The target was a protein containing a PD-(D/E)XK endonuclease-like domain, and the binder was a 65-residue minibinder.

Target sequence: MIVTKDRSGWIGASDTAMVMGNWRTPTWHKWWAIKLGIVRKDLTTRAMLAGTYYEHPILDALGVRKRDRQIRIRRLRLRVNLDGEDRRIHEVKTYGKETFKVTKAYWQQAQVEMFAARKPLCINAYRLTEAEYGNFFLPIDPERLSEHPVDYDPRWIREEYLPRLRILAKALKKGVYPDESLR

Starting binder sequence: MSEKVREFLSALINDPNITREDIRRYLAALSDDEIIELMREAFAWARNGGPGIDFDMLFDVLAER

Computed backbone of the complex, before any changes:
Amino acid sequence: MIVTKDRSGWIGASDTAMVMGNWRTPTWHKWWAIKLGIVRKDLTTRAMLAGTYYEHPILDALGVRKRDRQIRIRRLRLRVNLDGEDRRIHEVKTYGKETFKVTKAYWQQAQVEMFAARKPLCINAYRLTEAEYGNFFLPIDPERLSEHPVDYDPRWIREEYLPRLRILAKALKKGVYPDESLR
Amino acid sequence: MSEKVREFLSALINDPNITREDIRRYLAALSDDEIIELMREAFAWARNGGPGIDFDMLFDVLAER
Repeated sequence: MIVTKDRSGWIGASDTAMVMGNWRTPTWHKWWAIKLGIVRKDLTTRAMLAGTYYEHPILDALGVRKRDRQIRIRRLRLRVNLDGEDRRIHEVKTYGKETFKVTKAYWQQAQVEMFAARKPLCINAYRLTEAEYGNFFLPIDPERLSEHPVDYDPRWIREEYLPRLRILAKALKKGVYPDESLR
Repeated sequence: MSEKVREFLSALINDPNITREDIRRYLAALSDDEIIELMREAFAWARNGGPGIDFDMLFDVLAER
């Protein structure tokens, strides 16, 4: 029996805020410990569950049939999961506030998905009401859907994202804490 | 490895009664660079199968800083 779980994880598009953020924070240290397999992931929240359960019904309402494709770029230790796609990537975001905004974190995630899939991307935002947080099986209201296209920035990928990702990929393969001085 | 980092790491590994207050005191003595050195060494220890470090408590106290 293995005494410790010596399984390094993968970096996902959803991790891009950690890749691009401050590597010296307690949150970052915990994230990296999880990636090295020495600490377990936090518990799933009700908001995350609602997003999970509503994802496929939202894609149904959009008529998007191709779903859940995983793209791996092994040399970068990058594993990207696409919610849905046709000619574009359809990234599903659920939110509770009255208006939706494409945040920096959402923009960065979108860039990495477009890089991996070599396709344009749209965020499909769906507003959940209190009812949906209490019941994950209510029908989709098309009036609460909105479309938010995101432009691809290959210069940001090349100049900002990939240099950091390469450092982390190397450290992840070695199973060590990265050398930030290489940034 | 700095002496402060070595002492803290040893306490994390070997003191079964280490408290949040102990960890606070150790962390208060470390520079930001020494905290990074501590993370590097603690993660290496655990990744190589070393037991004893309560990472949940360490991260909780570190977040208070």

The site combined a largely helical stretch of the target, from R24 to V39, with loop residues near S8 and Y177. The binder faced it with helices 3 and 4. Binding was never measured; every structure and outcome here came from computational prediction.

## Step 1: F55→D, L62→G

With F55→D and L62→G, the variant was predicted to bind far more weakly than the starting design. In helix 4, F55 had rested against target I38 and V39, and L62 against target P26. The variant could not be placed reliably. A charge facing nonpolar residues and a helix-loosening glycine were both plausible causes. The starting binder remained the working design.

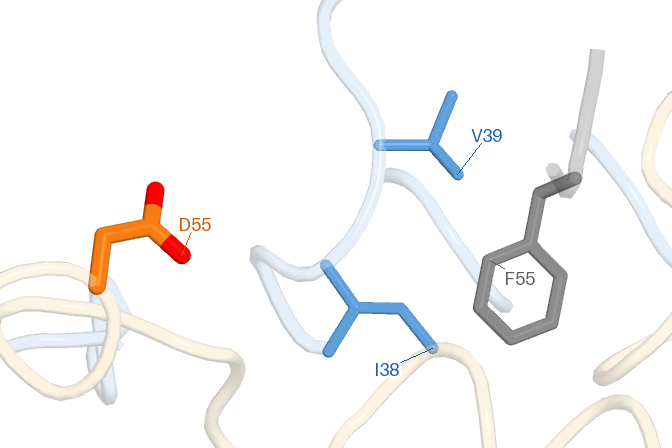
F55→D near target I38 and V39, overlaid on the earlier pose, with the old side chain gray, the new one orange and target residues blue. Each close-up shows one of several predicted models, with close polar atoms joined by dashes; some don't hold up in repeat predictions, and the text doesn't count them.

## Step 2: I35→T, I36→D

In the I35→T, I36→D variant, modelled recognition of the target was much poorer. In helix 3, I35 had only grazed target H29, while I36 had packed against target R24 and Y177. No dependable binding mode emerged. Aspartate may have been too short and charged to replace that packing, though threonine could also have contributed. Neither edit was kept.

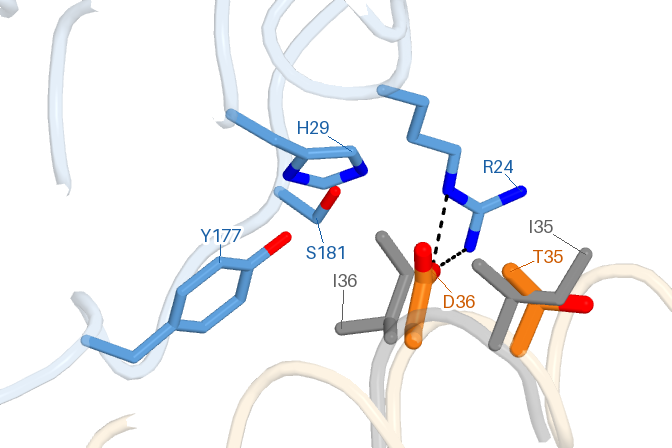
I36→D and I35→T with target R24, H29, Y177 and S181.

## Step 3: I36→Q, D56→E, L62→F

Here I36→Q, D56→E and L62→F were examined, and together they enhanced predicted binding. Q36 kept the packing against target R24 and added hydrogen bonds to target R24, Y177 and E180, as suits an amide that both donates and accepts them. F62 spread across target T25, P26 and H29, where leucine had reached only P26. D56 had brushed target V39, and E56 made no lasting contact.

Elsewhere, binder R47 gained a backbone hydrogen bond with target R7, and binder M39 lost touch with target Y177. Positions 36 and 62 seemed the likeliest sources of the gain, but their shares could not be separated. All three edits entered the working design.

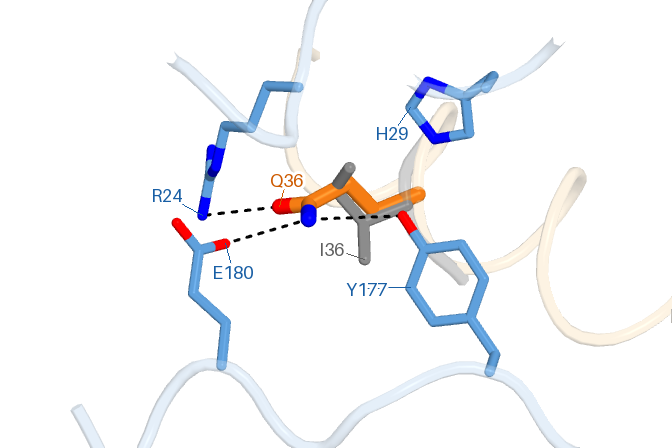
I36→Q with target R24, H29, Y177 and E180.

## Step 4: M1→V

Edited by M1→V, the binder was expected to bind about as strongly as the working design. Neither side chain at this terminal loop position held a contact with the target. Methionine stayed.

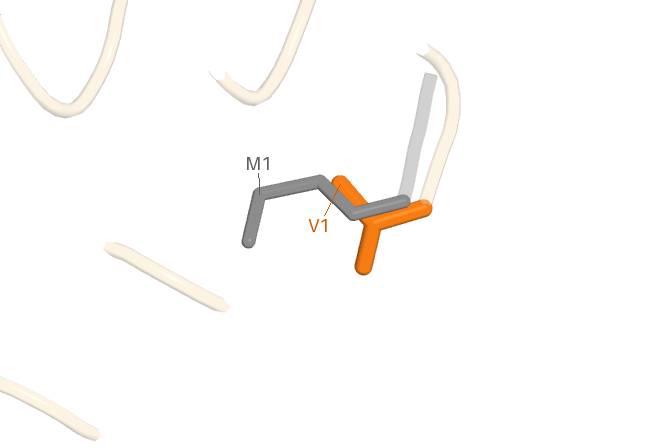
M1→V, with no target residue close enough to be drawn.

## Step 5: D33→Y, M39→H

D33→Y and M39→H, placed in the working design, shifted predicted binding sharply for the worse. In helix 3, D33 had formed a salt bridge with target R24, and M39 had lain against target H29. The variant's position on the target was uncertain. Tyrosine could not supply the negative charge, and histidine is stiffer and more polar than methionine, so either might have been responsible. Both were dropped.

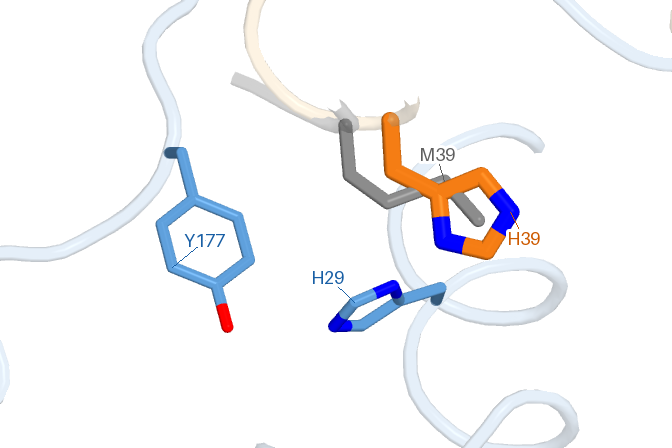
M39→H with target H29 and Y177.

## Step 6: D33→E, F43→K, R47→I

The variant with D33→E, F43→K and R47→I was computed to bind far more weakly than the working design. F43 had sat among target H29, W32, A33, L36, I38 and Y177. One helical turn along, R47 had hydrogen-bonded to target S8 and, through backbone atoms, to R7 and L36, while packing against target I38 and G175.

No convincing complex formed. Glutamate preserved the charge facing target R24, so suspicion fell mainly on putting lysine into a nonpolar pocket and removing arginine's hydrogen-bonding group. The working design stood.

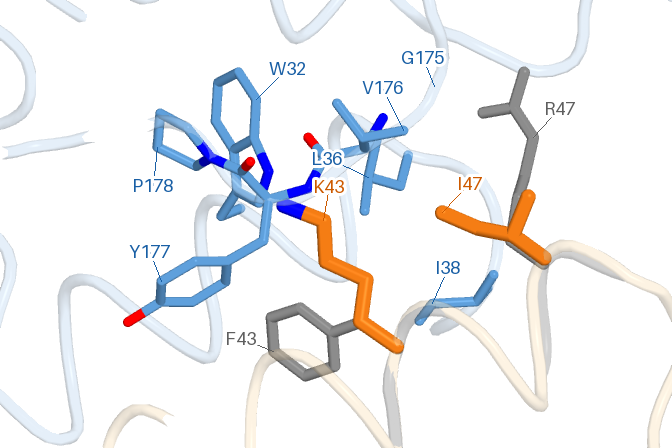
R47→I and F43→K overlaid on the earlier pose, with target W32, L36, I38, G175 and Y177.

## Step 7: Q36→R, M39→L, R47→E

With Q36→R, M39→L and R47→E, predicted recognition was much poorer, and the binder found no reliable placement. Arginine at 36 would have brought like charge toward target R24, and leucine might have fitted target H29 differently. Although R47 had lain near the positive target R7, the opposite charge did not rescue this combination, perhaps because glutamate cannot donate arginine's hydrogen bonds. None was retained.

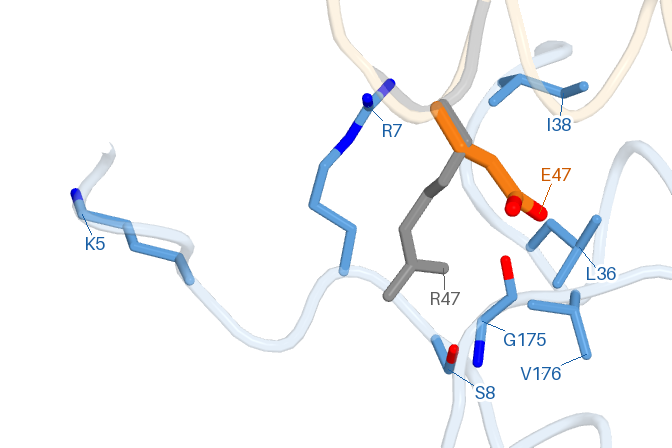
R47→E overlaid on the earlier pose, with target R7, S8, L36, I38 and G175.

## Step 8: R40→W, F43→Q

R40→W and F43→Q were examined next, and they greatly diminished modelled binding. Both original residues had packed against target Y177, with F43 also filling the pocket beside target W32. The new contacts could not be determined. Glutamine probably filled that pocket poorly, and tryptophan may have crowded Y177. Both were discarded.

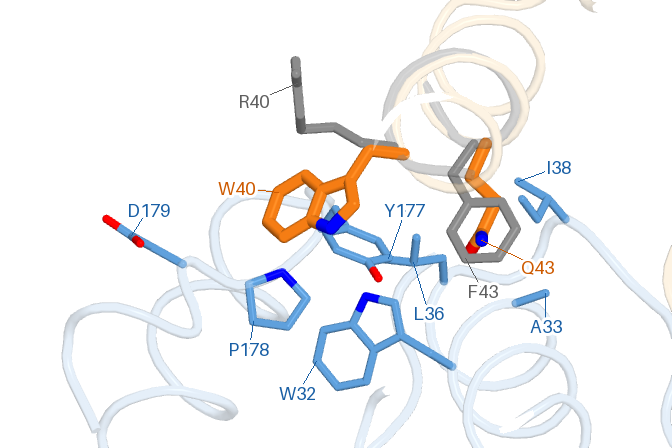
F43→Q and R40→W overlaid on the earlier pose, with target W32, A33, L36, I38 and Y177.

## Step 9: F43→I, A63→E

Carrying F43→I and A63→E, the binder was expected to bind far less strongly. I43 still touched target I38 and Y177 but no longer reached H29, W32, A33 or L36. E63 traded alanine's packing against target P26 for a salt bridge with target K30.

Binder R47 gained a hydrogen bond to the target G175 backbone, and F59 reached target V39. Meanwhile, Q36 lost its bond to target Y177, R47 its bond to target R7, and F62 its contact with target T25. The pattern suggested that position 43 needed the ring's size and shape as well as its nonpolar character, although the edit was not tested alone. The pair was left out.

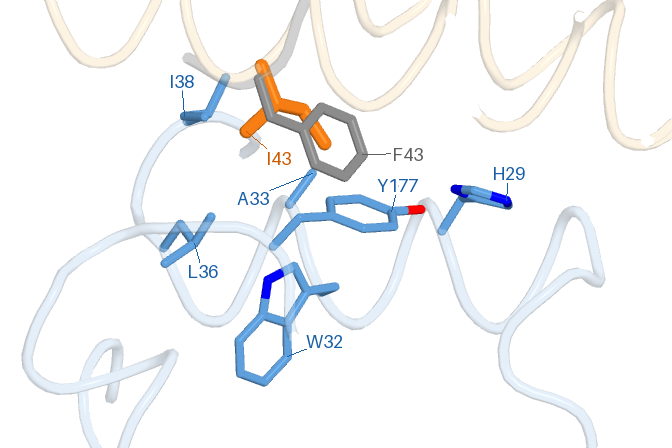
F43→I with target H29, W32, A33, L36, I38 and Y177.

## Step 10: F62→I

F62→I moved predicted binding strongly in the unfavorable direction. Isoleucine kept the contact with target P26 but lost T25 and H29, and renewed packing of binder M39 against target Y177 did not compensate. This single edit pointed to the value of a broad ring here, consistent with leucine's equally limited reach. F62 stayed.

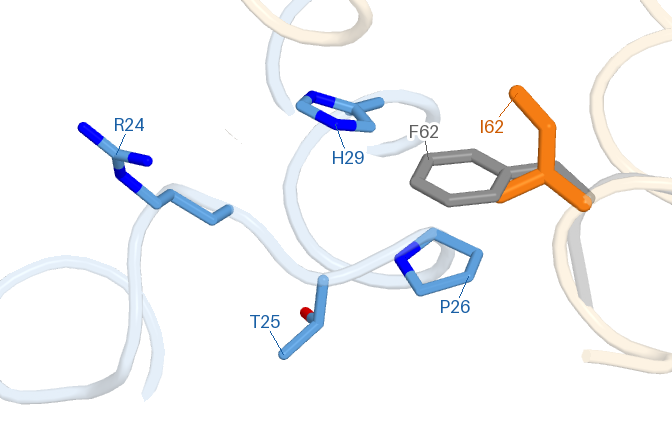
F62→I with target R24, T25, P26 and H29.

## Step 11: I23→R

The I23→R variant was predicted to bind more tightly than the working design. Neither residue at this helix 2 position made a steady target contact. Binder R47 no longer sat close to the like charge of target R7, but the contacts offered no clear explanation for the gain. R23 was carried forward.

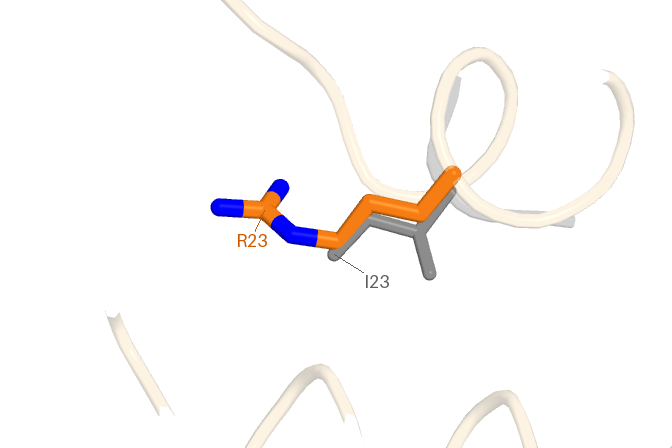
I23→R, with no target residue near enough to be shown.

## Step 12: F62→I

When F62→I was repeated with R23 present, computed recognition was much poorer than in the working design. Contact again shrank from target T25, P26 and H29 to P26 alone, reinforcing the reading of step 10. Phenylalanine was retained.

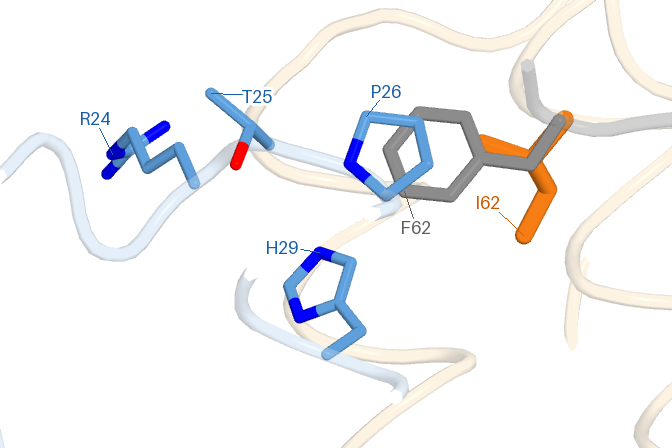
F62→I beside target R24, T25, P26 and H29.

## Step 13: Q36→D, R40→W, R47→T

Here Q36→D, R40→W and R47→T were examined, and predicted binding fell steeply. In the working design, Q36 had packed against target R24 and hydrogen-bonded to target H29 and Y177. R40 had leaned on target Y177, and R47 had reached target S8, L36 and G175. The variant had no well-defined placement. Aspartate and threonine were probably too short for those roles, but the bulky tryptophan could not be ruled out. The working design was unchanged.

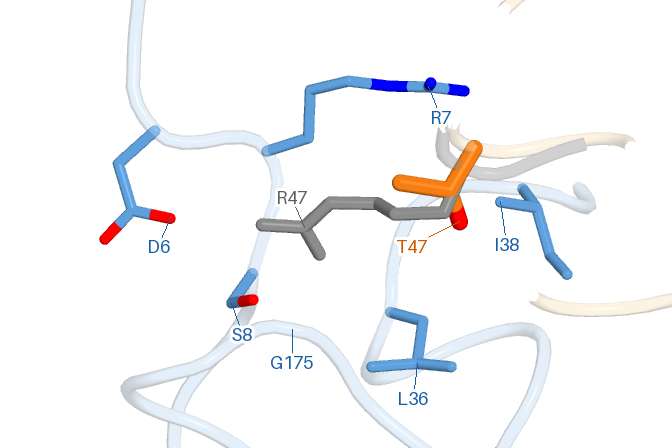
R47→T overlaid on the earlier pose, with target D6, R7, S8, L36, I38 and G175.

## Step 14: R40→E, A63→L

Edited by R40→E and A63→L, the binder was expected to bind much less strongly, and its docking became unreliable. Glutamate reversed the charge beside target Y177 and shortened the side chain that had packed there. Leucine may have been too large where alanine had met target P26. With the causes unresolved, both edits were set aside.

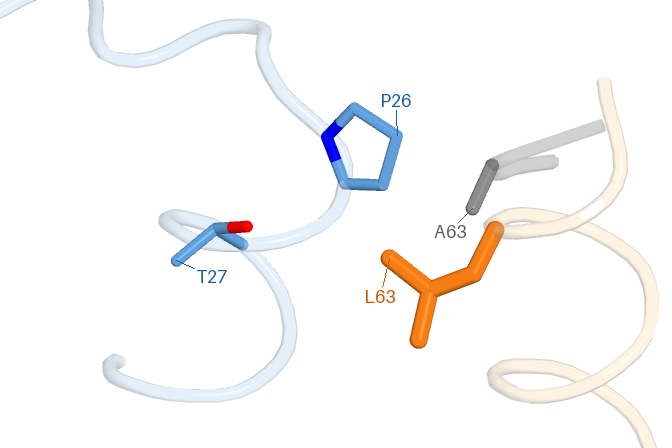
A63→L with target P26 and T27.

## Step 15: D32→L, P51→K

D32→L and P51→K, placed in the working design, shifted predicted binding favorably. In helix 3, D32 had hardly touched target R24, whereas L32 packed against it, plausibly using arginine's nonpolar stem while binder D33 kept the salt bridge. Loop position 51 made no stable contact before or after, though an indirect effect remained possible. Binder R47 again lay near target R7, so that like-charge pairing appeared tolerable. Both edits were kept.

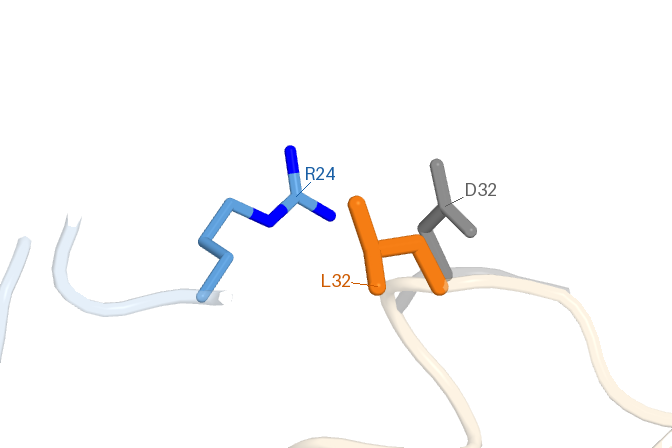
D32→L with target R24.

## What the predictions favored

The best design came from step 15 and carried I23→R, D32→L, I36→Q, P51→K, D56→E and L62→F. Its interface was confidently modelled, and its predicted binding was far better than at the start.

Final binder sequence: MSEKVREFLSALINDPNITREDRRRYLAALSLDEIQELMREAFAWARNGGKGIDFEMLFDVFAER

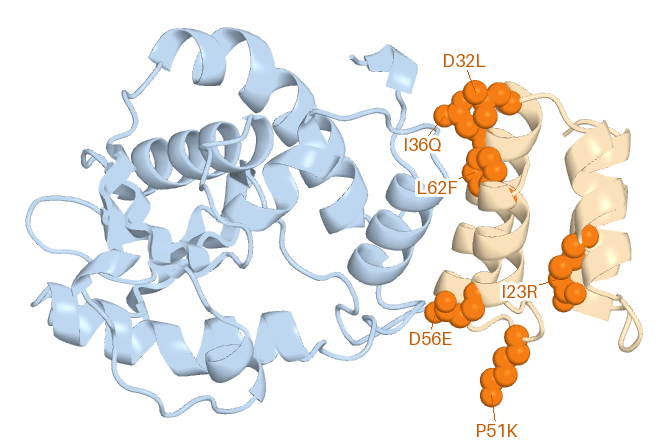
The whole final complex, with the target pale blue, the binder pale orange and side chains differing from the start as orange spheres.

The predictions favored aromatic rings at binder 43, in the pocket around target W32, and at 62, across target T25, P26 and H29. Binder F55 and A46 added packing against target I38, as did M39 and F59 against target H29, although A46 and F59 were never varied. Around target R24, the favored arrangement was a nonpolar residue at 32, an acid at 33 and a hydrogen-bonding glutamine at 36. The best designs also retained arginine at 40 against target Y177, arginine at 47 reaching target S8 and the L36 backbone, and a small alanine at 63.

The clearest change to avoid was isoleucine at 62. From combined edits, the predictions also argued against polar or smaller residues at 43, aspartate at 36 or 55, and replacing either arginine at 40 or 47.